Target, a HigA family addiction module antidote protein from a Chloroflexota bacterium (possibly one domain of it): MATKQQIETDALIPPGEHLREELEARGLTQKELARRMGRPPQVVSEICRGKREITADIALDLERALETPAYIWMNLESQYQLRLARQRRQLSATG

Starting nanobody: QVQLQESGGGLVQAGGSLRLSCAASGNKYGILILGWYRQAPGKEREFVAAITRRGKTYYADSVKGRFTISRDNAKNTVYLQMNSLKPEDTAVYYCASIVSGYWGQGTQVTVSS

Predicted complex (target, then binder):
């Protein structure tokens, strides 16, 4: 039996990767998701390609469109940015 | 809810290989990204590898080139092929659903010198 716990991931998995997985599993195109969010399709494509951060407003639009809670998207984004910053600091530290 | 069950752990000599399996079930949106973490006695749990349902893989630097993660979506099963094992790889290995935050019970891997 699995134990439920908020996971702190060390992986450099961008939140857009999870969004692409959600779209495929739901059979939704990026254009249809953007329509549901009330956003231009470029916003969704940039998130999926890791070129746009998920803001709180975007997270709320995602919650409405996909029913995945907004805080999940915010947690994914913040954990990713924190992990990326830690990785940069490790590469800058000699020794 | 998500259920995760690991198997395939055991005792192996350094330089050997082992293949772990994890059967996942439950909420299909909760098992889109699956992965492995490990924890040695007295140490913090650390990321090992992850794979998405579409097959994209991620690895910790310490295992790149030695471990391979793969997935059979028809069976909702993820595998970790561990080659060139070192005593430092000794740990309990946990299957995890990365986004939904579920963990398996763990399987022991012991690498003897």
């Amino acid at each position: 039996m699995a134990t439920k716990q908020q996971i702190e991931t060390d992986a450099l998995i961008p939140p857009g990767e999870h969004l692409r997985e959600e779209l495929e599993a739901r059979g939704l195109t990026q254009k249809e998701l953007a329509r549901r969010m009330g956003r231009p399709p470029q916003v969704v494509s940039e998130i999926c390609r890791g070129k746009r951060e998920i803001t709180a407003d975007i997270a709320l639009d995602l919650e409405r469109a996909l029913e995945t809670p907004a805080y999940i998207w915010m947690n994914l984004e913040s954990q990713y940015q924190l992990r990326l910053a830690r990785q940069r600091r490790q590469l800058s530290a000699t020794g | 809810q998500v259920q995760l069950q690991e198997s395939g752990g055991g005792l192996v000599q350094a330089g050997g290989s082992l293949r772990l399996s994890c059967a996942a079930s439950g909420n299909k949106y909760g098992i889109l990204i699956l992965g492995w973490y490990r924890q040695a006695p007295g140490k913090e749990r650390e990321f090992v590898a992850a794979i998405t349902r579409r097959g994209k893989t991620y690895y910790a630097d310490s295992v790149k080139g030695r471990f391979t993660i793969s997935r059979d979506n028809a069976k909702n099963t993820v595998y970790l092929q561990m080659n060139s094992l070192k005593p430092e790889d000794t740990a309990v290995y946990y299957c995890a659903s990365i986004v939904s935050g579920y963990w398996g019970q763990g399987t022991q891997v012991t690498v003897s010198s």

The site centred on an acidic helical face of the target, running from E17 to R26. Beside it lay the target's helical I72, W73 and L76 and loop residues A11, I13, T68 and P69. Numbering is sequential along each chain, without an antibody scheme, and substitutions always refer to the binder. The structures were modelled, so every effect on binding described here is a prediction.

The starting design was the initial reference. The first candidate, L32I/Y58P, changed a CDR1 leucine lying against target E21 and E22 and a CDR2 tyrosine resting on target I13. When introduced into this binder, the pair severely impaired predicted binding. No reliable pose emerged. Proline removes the ring and constrains the backbone, which may have contributed.

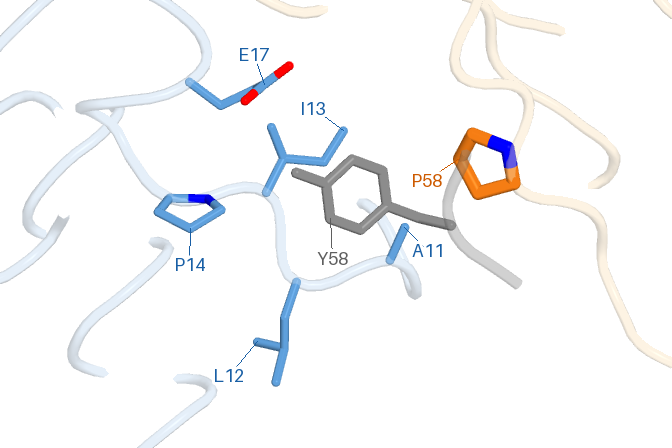
Y58P near target A11, I13 and E17, with the old side chain gray, the new one orange and target residues blue. These views use one predicted model apiece and draw its polar contacts as dashes; the text goes by what most predictions agree on, which may be fewer bonds.

R54Y/Y58R/G101N replaced that same tyrosine, a CDR2 arginine salt-bridged to target E17 and E21, and a CDR3 glycine with no steady contact. The trio presumably made the binder inferior to the reference. R58 paired with target E17, but Y54 hydrogen-bonded to target E22, and binder Y29 moved from target A25 and R26 to T68, P69 and I72. Losing R54's salt bridges may have let the binder slide.

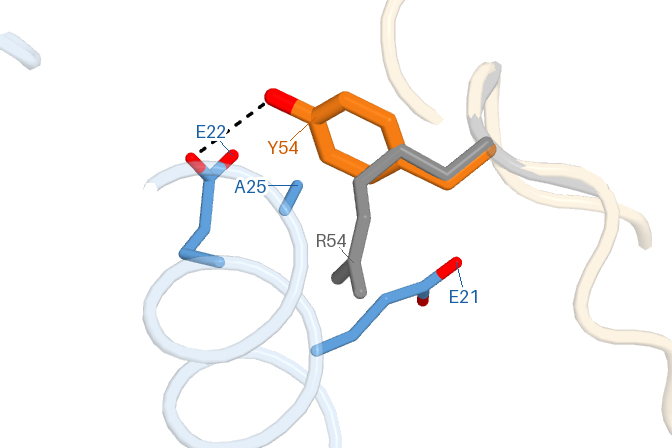
R54Y with target E21, E22 and A25, the old binder overlaid on the new pose.

Y29N/Y58D exchanged two tyrosines, one in CDR1 lying on target A25 and R26, the other on target I13. What this produced was much weaker predicted binding, with no dependable pose. Small polar groups probably could not replace the rings, and D58 added negative charge near target E17.

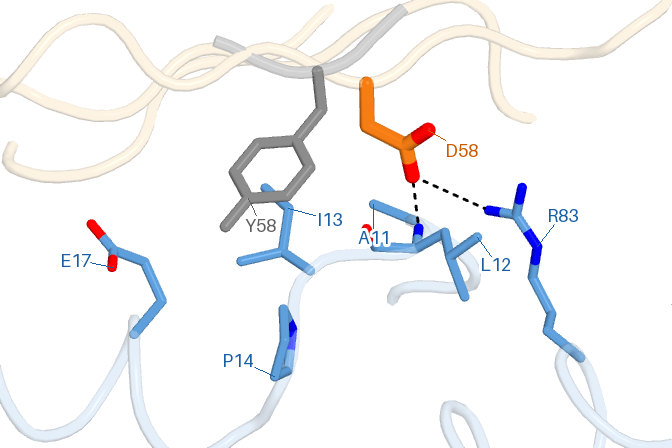
Y58D near target I13, P14 and E17.

Y29P/V99D/G101N altered Y29 and G101 again, along with a CDR3 valine touching target H18 and L76. The binder ended up binding far worse in the model and found no convincing position. Lost ring packing and a carboxylate beside a hydrophobic patch were both plausible costs.

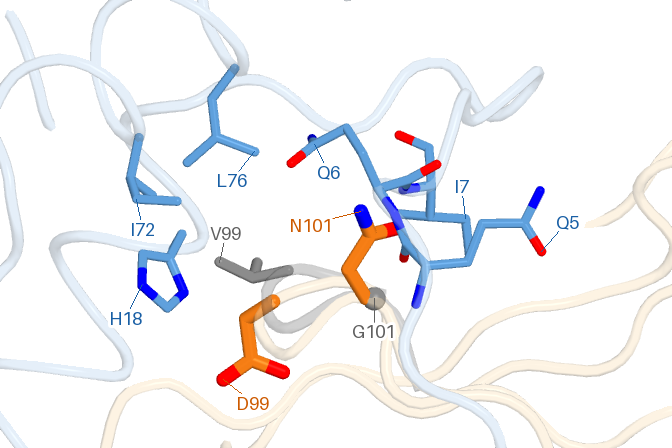
V99D/G101N overlaid on the reference pose, near target H18, I72 and L76.

G30Y/I98M changed a CDR1 glycine without steady contacts and a CDR3 isoleucine that grazed target I13. Together they improved predicted binding, and the candidate became the reference. Y30 reached target I72, M98 brushed target I13 and L76, and binder L32 gained target A25, although V99 lost target L76. Covering more hydrophobic surface probably helped, but neither substitution was tested alone.

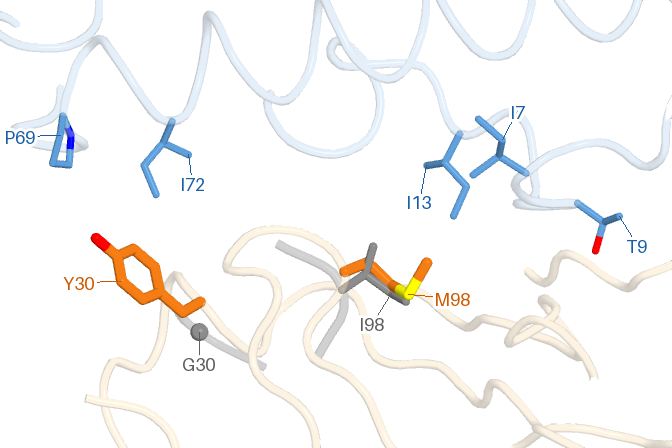
G30Y/I98M with target I13, P69 and I72.

T52S/R54L involved a CDR2 threonine that touched target E17 and hydrogen-bonded to E21, plus the salt-bridging arginine. The pair presumably left the binder on par with the reference and was not kept. S52 preserved the hydrogen bond, while L54 kept the backbone bond to target E21 and the packing on E21 and E24. The salt bridges thus seemed dispensable here, perhaps because removing the arginine also relieved repulsion from target R20.

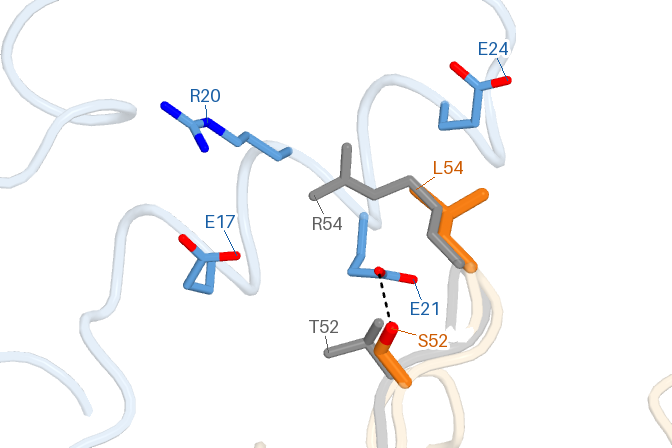
T52S/R54L with target E17, R20, E21 and E24.

Y29R/M98L replaced the ring now lying across target E22, A25 and R26 and the methionine brushing target I13 and L76. The result was weaker predicted binding. R29 formed a salt bridge with target E67 but sat near the like-charged R26, and binder T52 lost its hydrogen bond to target E21. New contacts near the target's N-terminus apparently did not compensate.

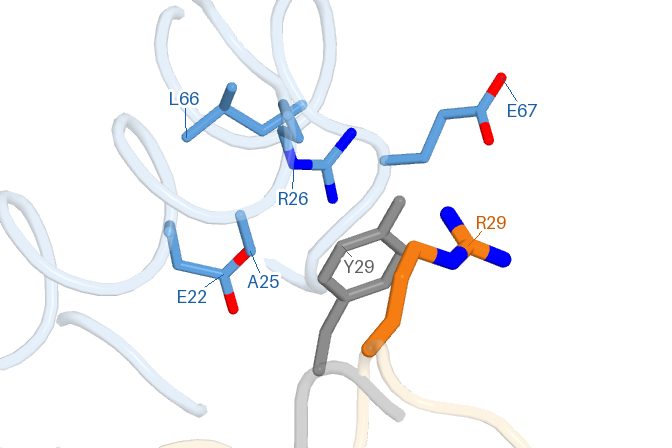
Y29R with target E22, A25, R26 and E67.

Y29W/A50V/K56H changed the same ring and two CDR2 residues, an alanine barely reaching target I13 and a lysine salt-bridged to target E17. This binder was expected to bind far worse. W29 kept the tyrosine's partners, V50 packed on target I13, and H56 hydrogen-bonded to target E17 as the pose shifted. The lost charge pair may have mattered, but the contacts did not explain so large a drop.

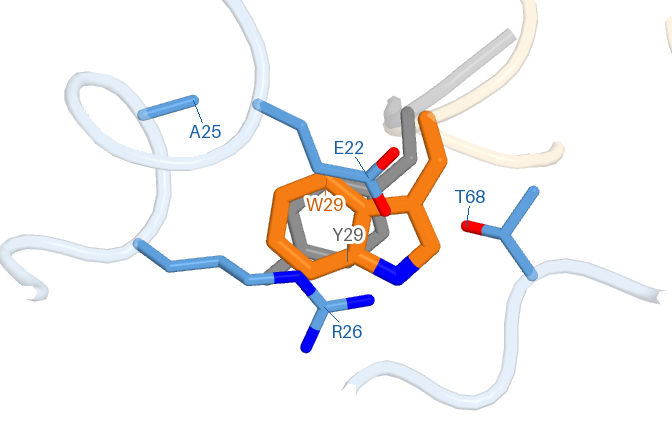
Y29W with target E22, A25, R26 and T68.

T52P/Y58V removed two CDR2 hydroxyls, one bonded to target E21 and the other, on the ring covering target I13, bonded to E17. The substitutions sharply impaired predicted binding and left the pose unresolved. Neither new side chain could make those hydrogen bonds, a likely part of the loss.

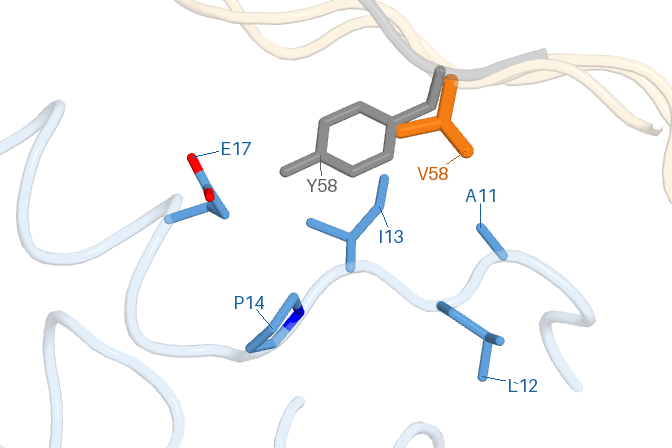
Y58V near target A11, I13 and E17.

I33T/T52S trimmed a CDR1 isoleucine touching target I13, E17, H18 and E21, and the threonine bonded to E21. The pair presumably made the binder superior to the reference, which it replaced. T33 touched only target H18, and S52 kept the bond to target E21. Smaller side chains may have let the binder settle differently, though the reduced contacts offered no clear explanation.

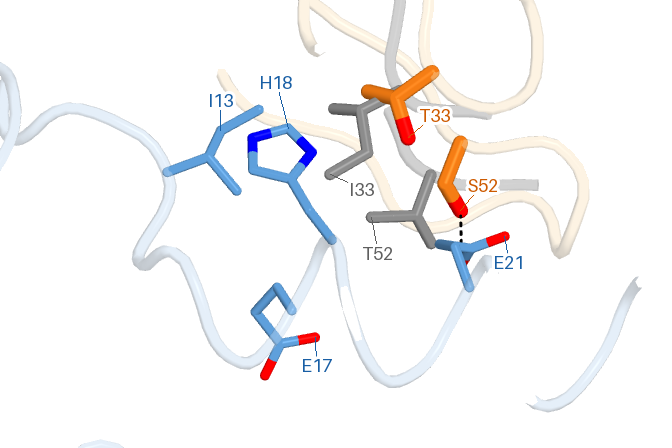
I33T/T52S with target I13, E17, H18 and E21.

T33V/A50G changed the new threonine on target H18 and the alanine at the edge of target I13. What came of it was weaker computed binding. V33 added contact with target E21 and binder V99 reached target I72, but G50 touched nothing steadily. Losing the alanine's methyl group or loosening the backbone could have been responsible.

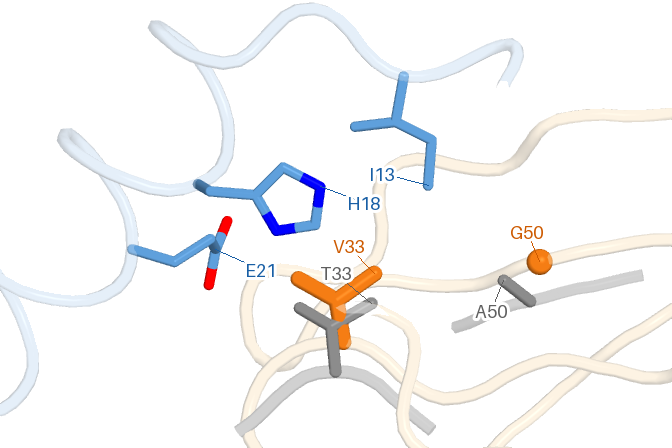
T33V/A50G with target I13, H18 and E21.

K28T/V99F altered a CDR1 lysine with no steady contact and the valine on target H18. The binder ended up far worse in predicted binding. With no trustworthy pose, the loss could not be traced to either substitution.

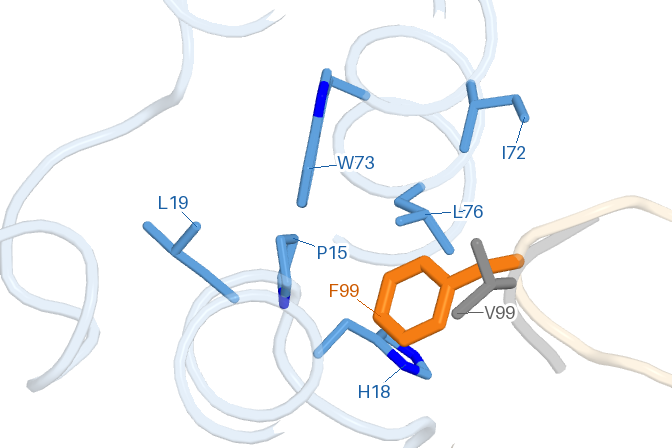
V99F overlaid on the reference pose, near target H18, I72, W73 and L76.

Y29H/Y30I replaced the neighbouring CDR1 tyrosines, the first on target E22, A25 and R26, the second on target I72. Introducing them greatly impaired modelled binding, and no firm pose was found. The shorter side chains probably covered too little of those surfaces.

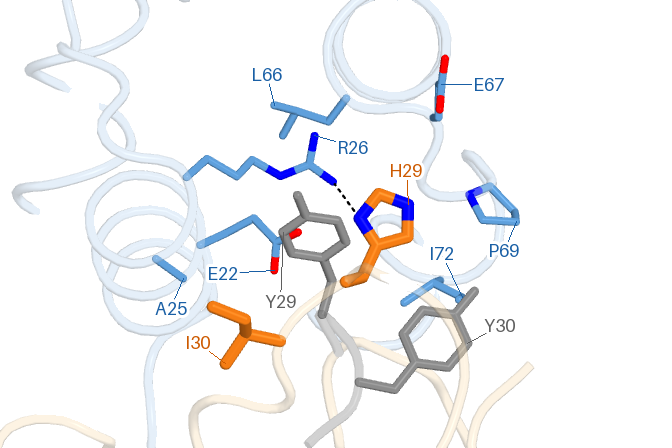
Y29H/Y30I near target E22, A25, R26 and I72.

Y29D/Y30V changed those same two rings. It presumably made the binder far inferior to the reference, again without a credible pose. Besides losing aromatic surface, it put an acid near target E22, which was likely unfavorable.

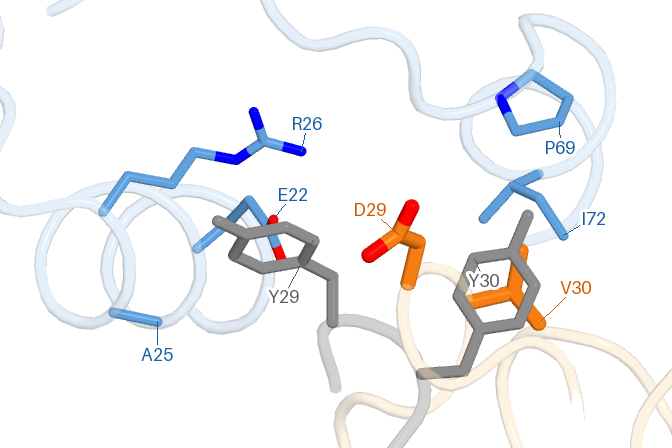
Y29D/Y30V near target E22, A25, R26 and I72.

R53D/Y58I exchanged a CDR2 arginine in light contact with target E21 and the tyrosine on target I13. This produced much weaker predicted binding and no settled pose. The acidic helix may have repelled D53, and isoleucine may have been a poor substitute for a flat ring.

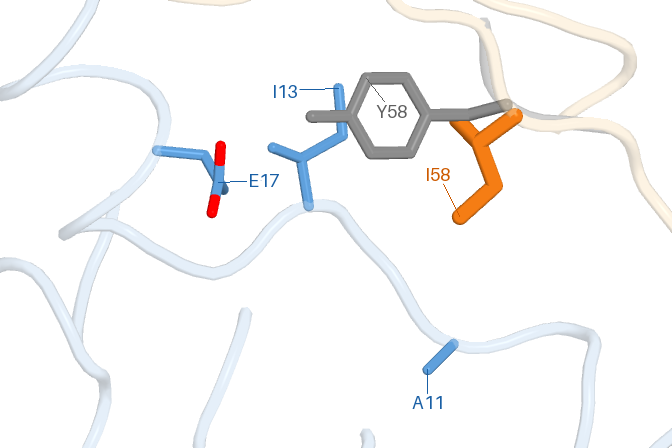
Y58I overlaid on the reference pose, near target A11, I13 and E17.

R54F/M98A changed the arginine that lay on target E24 and paired with E21, and the methionine now packed on target I13. The binder was predicted to bind far worse and could not be placed with confidence. Alanine probably fell short of target I13, and a rigid ring may have fitted position 54 less well than leucine had.

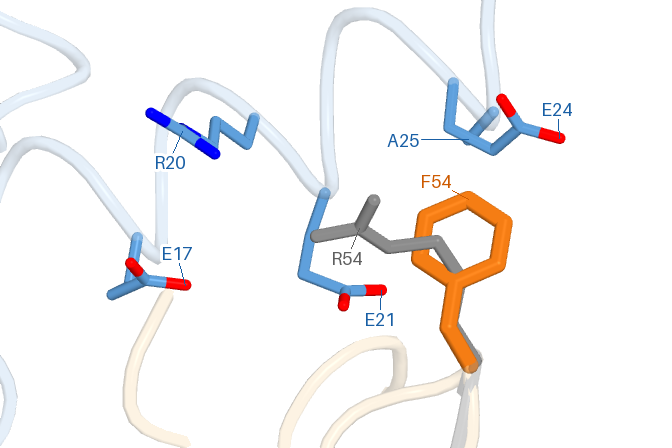
R54F overlaid on the reference pose, near target E17, R20, E21 and E24.

Y30F/R53K/R54F altered the ring on target I72 and both CDR2 arginines at target E21. These substitutions strongly impaired predicted binding. F30 touched target Y71 and I72, K53 had no steady partner, and F54 lay on target E21 and A25. Binder Y29 moved to target T68 and P69, much as in the R54Y candidate, suggesting that a ring at 54 displaced the binder.

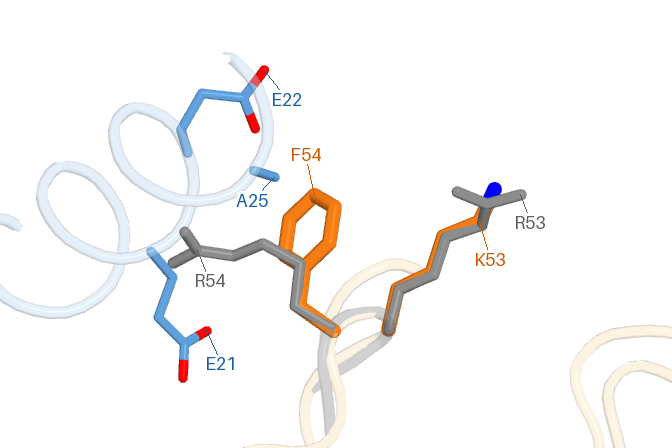
R53K/R54F with target E21, E22 and A25, the old binder overlaid on the new pose.

T33I/V99F/Y102I changed the two residues on target H18 and a CDR3 tyrosine without steady contacts. The combination presumably made the binder superior to the reference, and it was kept. I33 regained target I13 and E21, and F99 spread across target H18, T68, I72, W73 and L76. I102 made no steady contact, and binder Y29 lost target E22. Filling the hydrophobic patch was a likely source of the gain, but V99F had fared badly alongside K28T, so its value seemed to depend on the accompanying residues.

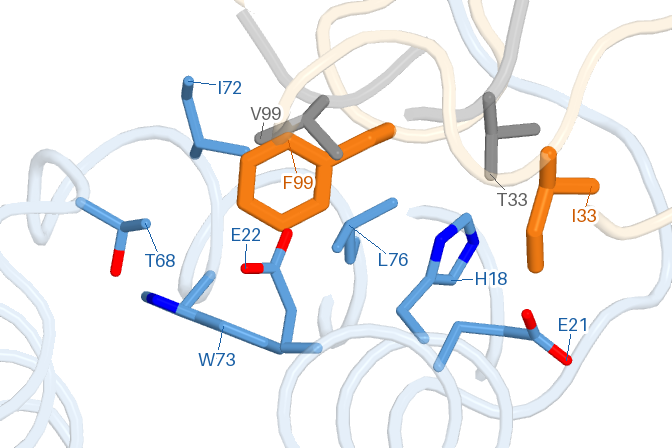
T33I/V99F with target H18, E21, I72, W73 and L76.

That candidate was the best overall, with a confidently modelled interface and far better predicted binding than the start, from which it differed by G30Y/T52S/I98M/V99F/Y102I.

Final nanobody: QVQLQESGGGLVQAGGSLRLSCAASGNKYYILILGWYRQAPGKEREFVAAISRRGKTYYADSVKGRFTISRDNAKNTVYLQMNSLKPEDTAVYYCASMFSGIWGQGTQVTVSS

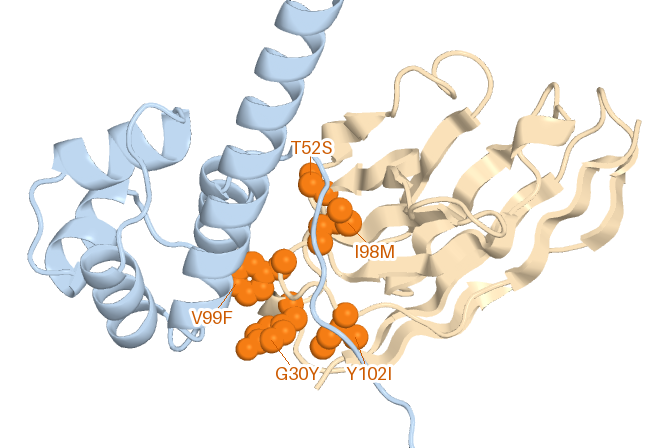
The final complex, with the target pale blue, the binder pale orange and side chains that differ from the start as orange spheres.

For this target, the predictions favored broad hydrophobic coverage beside a polar grip on the acidic helix. Binder Y29 covered target A25 and R26, Y30 covered I72, and Y58 and M98 covered I13. F99, accompanied by I33 and I102, lay in the patch around target H18, I72, W73 and L76. Target E21 was the polar anchor, suited to a small hydroxyl side chain at binder 52 and backbone hydrogen bonds from 53 and 54, with L32 and I33 packed against it. Binder K56 supplied a positive partner for target E17, and position 54 accepted arginine or, alongside S52, leucine.

The predictions disfavored replacing Y29 or Y58, rings at 54, and prolines or aspartates at the interface positions tried. Because every candidate combined substitutions, these preferences remain inferences from groups of changes.